# A helical minibinder against a ParB/Srx family protein

The target is a ParB/Srx family N-terminal domain-containing protein from Enterobacteriaceae, possibly one domain of a longer chain. Its site is mostly helical, mixing hydrophobic and charged side chains.

Target sequence: MVATNTTAKKPAKTTRQTKSAEKIAQSTEQKLVQLLADTPVQIFPYSRLSHTDLNTRIIPHTDQEVEEMADSIQAMGILQNLIGAELPDGTIGIVGGEGRRRGTGILVMRGVLDADTPFVPVKVLPVEMAVAASMIENGRRKNMHPAEQIIGLR

Starting binder, 64 residues: SARKRMIRAKYRRLVEEVKEEYREEGIPLNSNAFMIEILFLRYEYREALEAAAAEDGDDDDDDQ

A model of the two together, with the target as the first chain:
């Protein structure tokens, strides 16, 4: 009999916990990525956009950062679409990209852009999905407004 | 209506199941993954209520 109780066999991988947790996280993210891919970009005038308390950015842009954003937008346009949801007042509430909305507002105040000219690229989603999409695109949990206020309160 | 109550009960149960699953896996309930999954359930719940209301023309809300 070979007493192989101290055999140098490679340890079996611990698979139960890792596979399940990773599968859940990947499936949820894949559904959201697919939803974003299926959502068309629409072009809205600044006058159709509004600020929301659902904005996932905790640290607000400084006035200087917004002015720099306005300069960049004036030079190159908006290179990354915003994320928004229809609000009851008929406006598109911006959930992701509030800095770009404010920068566009600066261009309107400067008189170089008409508030009613279609200009701002936005993906419009149901409000829950707009929040989720913004969380993914920001990539930072600590910068997010607590989504719990939306989940299961009604 | 009975249909609205069934939908509400279904989605409350689903949320609790997701919470338990995440707790067993050690994933915090303030993680992005958890919050996104609950947002998907909330969206599905709202769609289900809207579909039920469209069939009946009933928009009563007996929220607790």
């Amino acid at each position: 009999m070979v007493a192989t109780n101290t055999t140098a066999k490679k340890p079996a991988k611990t698979t139960r916990q890792t596979k399940s947790a990773e599968k859940i996280a990947q499936s949820t993210e894949q559904k959201l990525v697919q939803l974003l891919a299926d959502t068309p970009v629409q072009i809205f005038p600044y006058s159709r956009l509004s600020h929301t308390d659902l904005n996932t950015r905790i640290i607000p842009h400084t006035d200087q950062e917004v002015e720099e954003m306005a300069d960049s937008i004036q030079a190159m346009g908006i290179l990354q679409n915003l994320i928004g949801a229809e609000l009851p007042d008929g406006t598109i509430g911006i959930v992701g990209g509030e800095g770009r909305r404010r920068g566009t507002g600066i261009l309107v105040m400067r008189g170089v852009l008409d508030a009613d000219t279609p200009f701002v690229p936005v993906k419009v989603l149901p409000v829950e999905m707009a929040v989720a999409a913004s969380m993914i695109e920001n990539g930072r949990r600590k910068n997010m407004h607590p989504a719990e206020q939306i989940i299961g309160l009604r | 209506s009975a249909r609205k109550r069934m939908i509400r009960a279904k989605y409350r149960r689903l949320v609790e199941e997701v919470k338990e699953e995440y707790r067993e896996e050690g994933i915090p309930l303030n993680s992005n993954a958890f919050m996104i999954e609950i947002l998907f359930l909330r969206y599905e719940y709202r769609e289900a209520l809207e579909a039920a209301a469209a069939e009946d023309g009933d928009d009563d809300d007996d929220d607790q």

Nothing here has been made or tested: structures and binding effects alike are predictions.

The binder's helix 2 lies against target residues including Leu32, Met129, Met135 and Ile151, while helix 1 and the connecting loop meet target Ser20 to Ile24. Each trial mutates the current lead, initially the starting binder, and is compared with it.

## The aromatic residues of helix 2

Q: What does p.Phe40Asp do in helix 2?

A: It is predicted to bind worse and is dropped. Binder Phe40 rests against target Lys31, Leu32 and Met129; with aspartate, no reliable pose emerges. A short, charged side chain probably cannot replace a ring on this largely greasy surface.

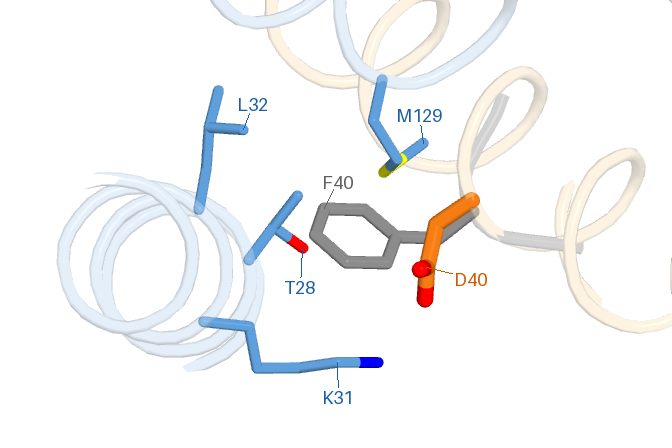
p.Phe40Asp overlaid on the lead's pose near target Lys31, Leu32 and Met129, with the old side chain gray, the new orange and target residues blue. Throughout, dashed lines are the polar contacts of just the one model drawn; a bond that most other predictions lack is treated as absent in the text.

Q: And p.Tyr43Trp, one turn along?

A: Computed binding goes up sharply, making this the current lead. Like tyrosine, tryptophan touches target Pro126, Glu128 and Met129, so its larger ring may simply cover them better. Binder Ile36 loses contact with target Ala132.

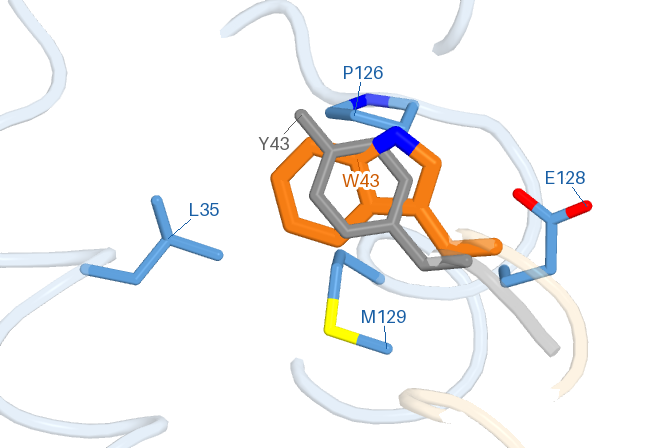
p.Tyr43Trp beside target Leu35, Pro126, Glu128 and Met129.

Q: How do p.Glu37Val, p.Phe40Tyr and p.Trp43Tyr fare together in helix 2?

A: They are expected to hurt, so the lead stands. Binder Val37 trades a hydrogen bond to target Thr28 for packing on Ile24, Ala25 and Thr28. Tyr40 exchanges target Leu32 for Thr28, and Tyr43 keeps tryptophan's partners. No single mutation can be blamed.

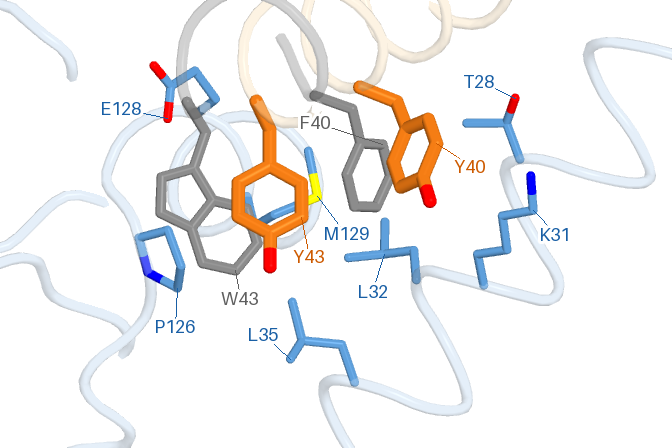
p.Phe40Tyr and p.Trp43Tyr near target Thr28, Lys31, Pro126 and Met129.

## Helix 1, the loop and the face of helix 2

Q: What about p.Ile27Val in the loop, with p.Leu39Phe and p.Arg42Lys in helix 2?

A: The set is predicted to diminish binding greatly and is discarded. In the lead, Ile27 touches target Ala21 and Ile24, Arg42 touches Ile151, and Leu39 nestles among Val131, Ala132, Ala147 and Ile150. The variant's placement is uncertain; phenylalanine may crowd that pocket.

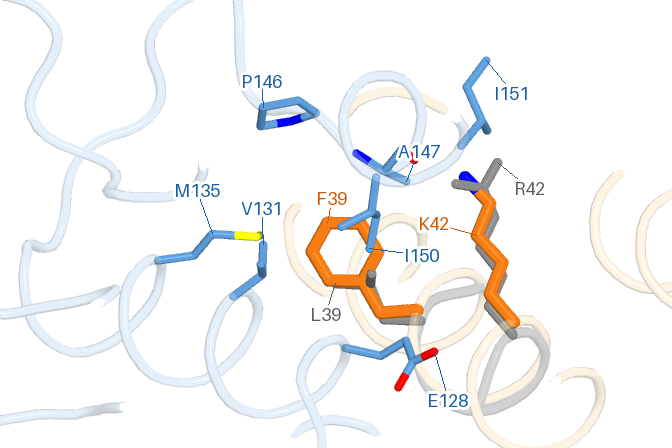
p.Leu39Phe and p.Arg42Lys overlaid on the lead's pose near target Val131, Ile150 and Ile151.

Q: What follows from shortening a helix 1 acid, p.Glu25Asp?

A: Computed binding goes down, and glutamate stays. Binder Glu25 hydrogen-bonds to target Ser20 and touches Ala21 and Ile24. Aspartate bonds to the backbone of Ser20 and Ala21, but the pose shifts and binder residues 22, 25 and 27 all leave target Ile24, which may explain the cost.

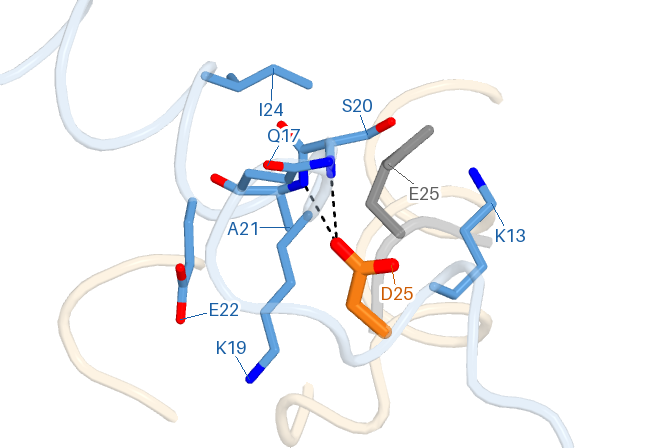
p.Glu25Asp near target Lys19, Ser20, Ala21 and Ile24.

Q: What does p.Glu37Val do alone?

A: It is predicted to be deleterious and is not kept. Valine touches target Ile24 and Thr28 but cannot make glutamate's hydrogen bond to Thr28. The binder shifts, and its Tyr22 and Glu25 lose target Ile24. In this setting, the new packing apparently fails to compensate.

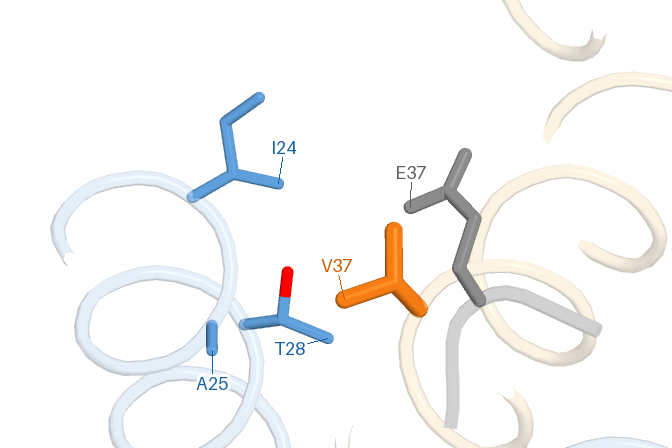
p.Glu37Val beside target Ile24, Ala25 and Thr28.

Q: How does p.Tyr22Leu in helix 1 combine with p.Glu37Trp and p.Phe40Tyr?

A: The variant is predicted to bind far worse, leaving the lead unchanged. Binder Tyr22 and Glu37 both hydrogen-bond to target Thr28, and Phe40 packs nearby. No dependable pose remains; losing those bonds while adding bulk could be responsible.

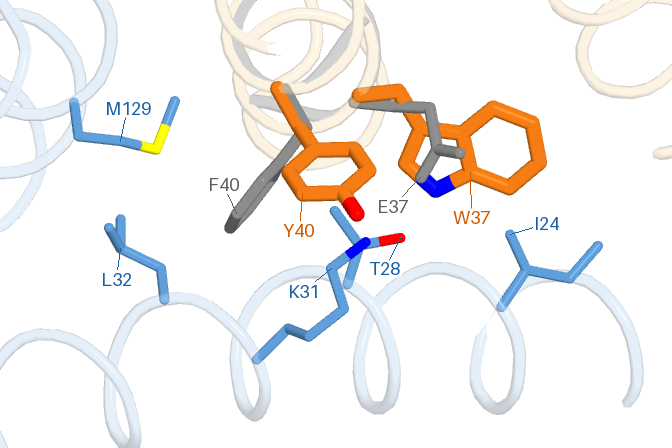
p.Phe40Tyr and p.Glu37Trp overlaid on the lead's pose near target Ile24, Thr28 and Lys31.

Q: Suppose p.Phe40Tyr comes with p.Glu21Ala in helix 1 and p.Asn32Lys in helix 2?

A: This is expected to hurt and is set aside. Binder Ala21 only grazes target Ile24, where glutamate packs, while Lys32 settles against target Met135, which asparagine merely brushes. Tyr40 again swaps target Leu32 for Thr28. Their separate effects are unresolved.

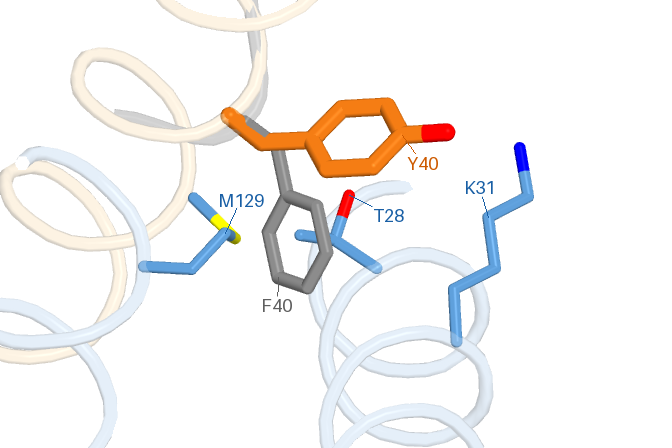
p.Phe40Tyr near target Thr28, Lys31 and Met129, with the earlier binder overlaid on the new pose.

Q: What happens with p.Tyr22His, the loop mutation p.Asn30Ala, and p.Leu39Asp?

A: Computed binding falls steeply, with no convincing pose, and the lead stays. Binder Tyr22 touches target Ile24 and Thr28, whereas Asn30 hardly reaches Arg141. The likeliest problem is Asp39, which would bury a charge in leucine's hydrophobic pocket beside target Glu128.

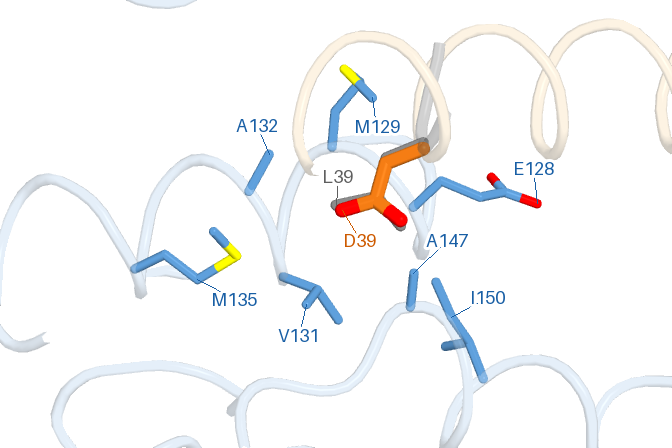
p.Leu39Asp overlaid on the lead's pose near target Glu128, Val131 and Ile150.

Q: And p.Leu39Asp with p.Glu21Asn and, in helix 2, p.Arg46Thr?

A: This too is predicted to be strongly deleterious and is dropped. The pose is unresolved, but threonine cannot preserve binder Arg46's salt bridge to target Glu128, and Glu21's contact with target Ile24 is at risk. Asp39 is the shared suspect, though never tried alone.

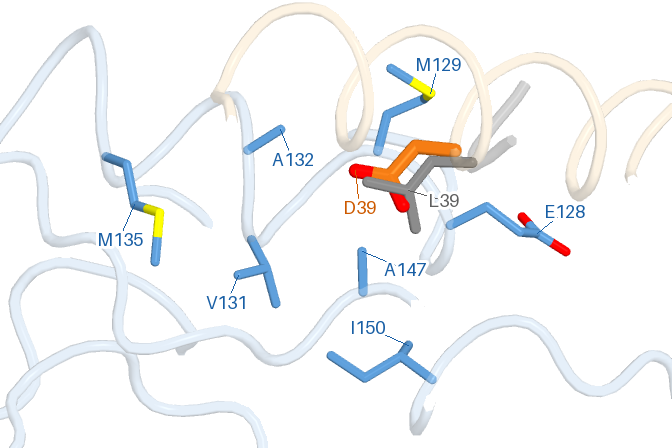
p.Leu39Asp near target Glu128, Ala132 and Ala147.

Q: What comes of p.Met35Asp, p.Leu39Ile and p.Phe40Leu, all in helix 2?

A: They are expected to hurt badly, and none is retained. Binder Met35 lies on target Met135 and Pro146, while Leu39 and Phe40 fill the neighboring hydrophobic surfaces. The variant cannot be placed reliably; the added charge, altered branching or missing ring could each contribute.

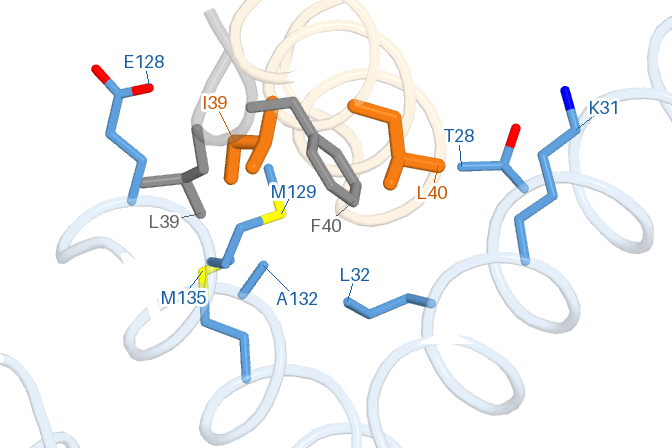
p.Leu39Ile and p.Phe40Leu near target Leu32, Met129 and Ala132.

## Around target Thr28 and the edges of the site

Q: How does p.Glu37Val fare alongside p.Tyr22Phe and its helix 2 neighbor p.Ile38Met?

A: The trio is predicted to boost binding and becomes the current lead. Binder Met38 reaches target Ile151, where isoleucine has no steady contact. In a shifted pose, Phe22 rests on target Ala21 and Val37 on Ile24, Ala25 and Thr28, giving up their hydrogen bonds to Thr28. Since Val37 alone lowers computed binding, the gain seems to need one or both companions.

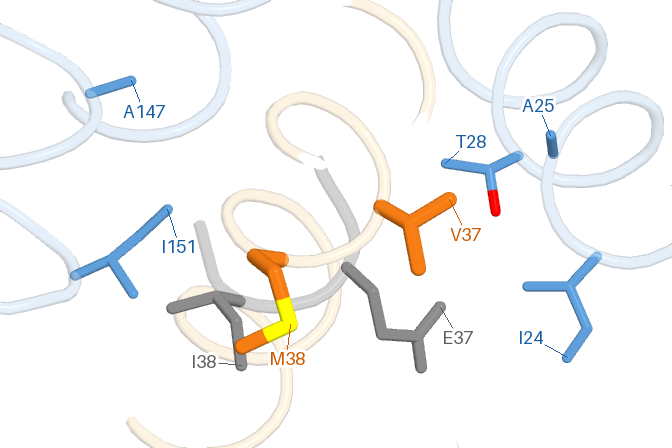
p.Glu37Val and p.Ile38Met near target Ile24, Ala25, Thr28 and Ile151.

Q: What does p.Asn32Lys do by itself?

A: It is predicted to be neutral, so asparagine stays. Both side chains touch target Met135, and lysine adds a hydrogen bond to its backbone. An extra bond need not bring a net gain, perhaps because water competes for it.

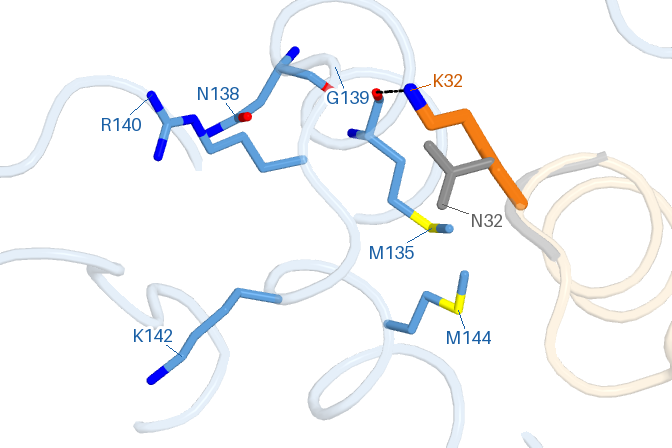
p.Asn32Lys near target Met135, Asn138 and Gly139.

Q: What about combining p.Glu25Asp, p.Phe40Tyr and p.Trp43Tyr?

A: Computed binding is essentially unchanged, and the lead holds. Binder Asp25 retains the backbone bond to target Ala21, loses those to Ser20 and Glu22, and escapes Glu22's like charge. Tyr40 keeps phenylalanine's partners, while Tyr43 loses target Leu35. Gains and losses may cancel.

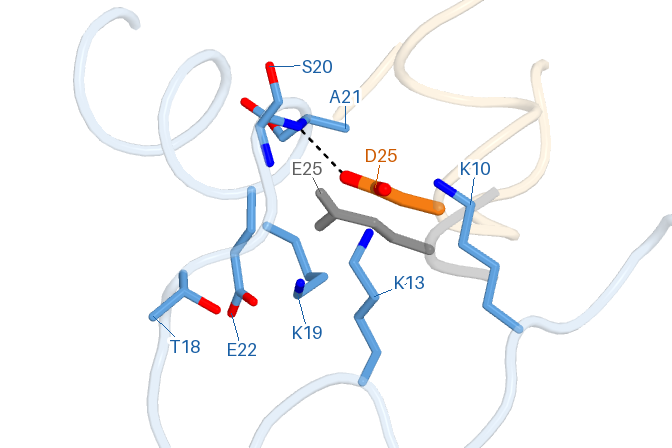
p.Glu25Asp near target Lys19, Ser20, Ala21 and Glu22.

Q: And p.Ala2Arg in helix 1, with the reversions p.Val37Glu and p.Trp43Tyr?

A: The variant is predicted to bind much worse and is discarded. Binder position 2 has no steady contact either way. Glu37 regains its bond to target Thr28 but loses Ala25, and Tyr43 gives up Leu35. These modest changes do not clearly explain so large a drop.

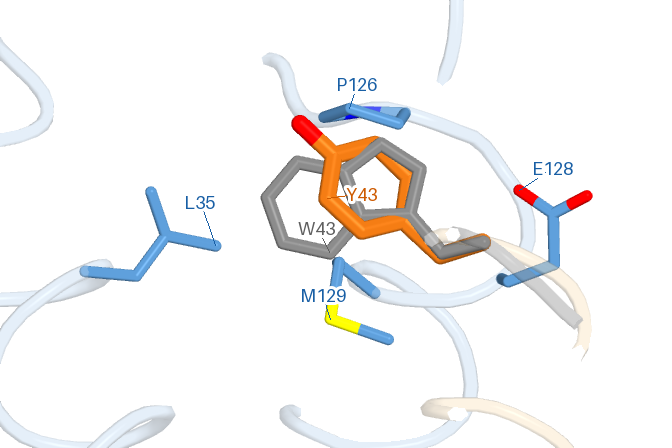
p.Trp43Tyr beside target Leu35, Pro126, Glu128 and Met129.

Q: What results from p.Ser31Trp in the loop, plus p.Ile36Trp and p.Leu39Lys in helix 2?

A: They are predicted to diminish binding severely, and the lead stands. Binder Ser31 only skims target Met144, but Ile36 fits against Ala132, Met135 and Ile136. No credible pose survives; Trp36 may be too bulky, and Lys39 would carry charge into a hydrophobic pocket.

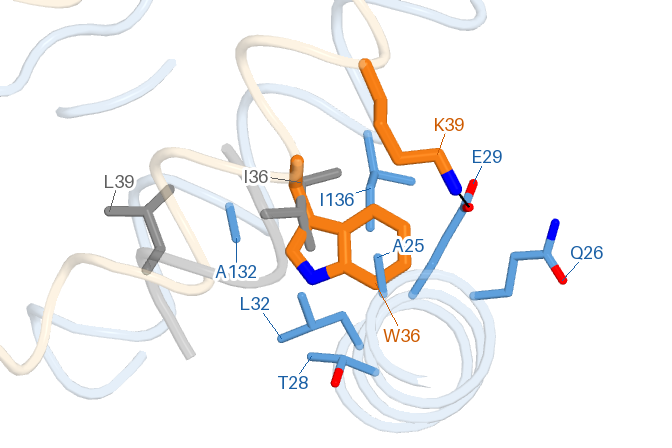
p.Ile36Trp and p.Leu39Lys near target Thr28, Leu32, Ala132 and Ile136.

Q: What does p.Glu25Trp do in helix 1?

A: Computed binding goes down sharply, so glutamate remains. Tryptophan adds contacts with target Lys13, Thr14 and Gln17 but forfeits the backbone hydrogen bonds to Ser20, Ala21 and Glu22. Those bonds probably matter more than broad packing on polar residues.

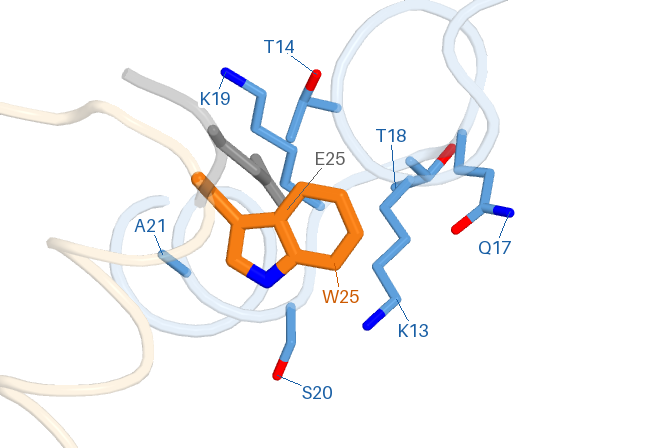
p.Glu25Trp near target Lys13, Thr14, Gln17 and Ala21.

Q: How do p.Glu21Gln, p.Glu25Leu and p.Phe40Tyr fare together?

A: They are expected to hurt greatly and are not kept. Binder Glu21 scarcely meets the target, and Phe40 lies on target Thr28, Lys31 and Met129. The pose becomes uncertain, plausibly because Leu25's side chain cannot hydrogen-bond to the target backbone.

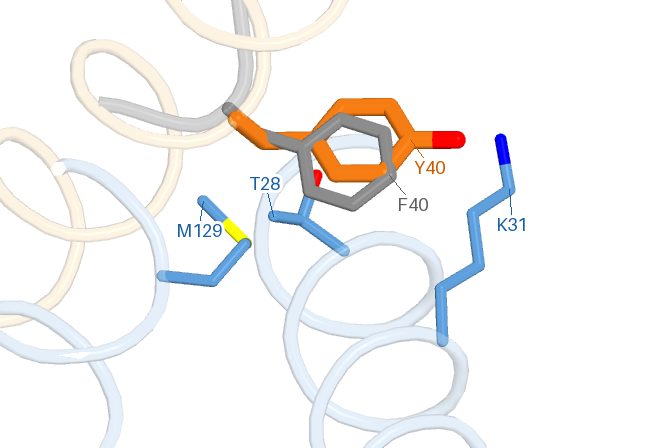
p.Phe40Tyr overlaid on the lead's pose near target Thr28, Lys31 and Met129.

## The whole interface

The best design carries p.Tyr22Phe, p.Glu37Val, p.Ile38Met and p.Tyr43Trp. It is predicted to bind far better than the start, with a confidently modelled interface.

Final sequence: SARKRMIRAKYRRLVEEVKEEFREEGIPLNSNAFMIVMLFLRWEYREALEAAAAEDGDDDDDDQ

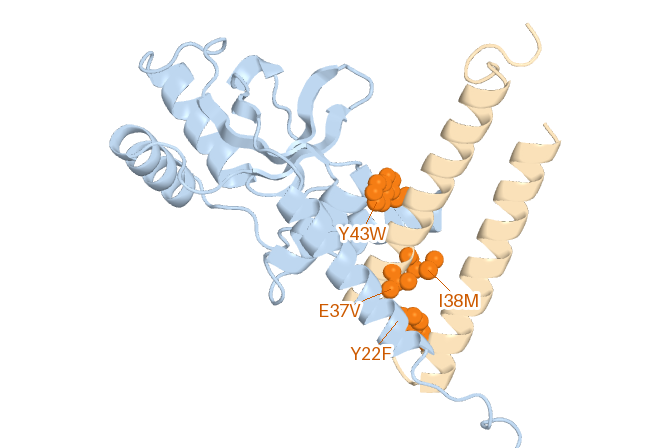
The final complex, with the target pale blue, the binder pale orange and side chains differing from the start as orange spheres.

The predictions favor a hydrophobic face on binder helix 2: Met35, Ile36, Leu39 in the pocket around target Val131 and Ile150, an aromatic ring at 40, and tryptophan at 43 over target Pro126 and Met129. Binder Phe22, Val37 and Met38 are favored as a set.

At the edges, they favor an acid at binder position 25 that bonds to the backbone around target Ala21, and the lead retains Arg46 paired with target Glu128. They argue against charge at binder position 40 or a bulky ring at 25 and, less certainly because those mutations come in groups, against charge at 35 or 39 and extra bulk at 36 or 39.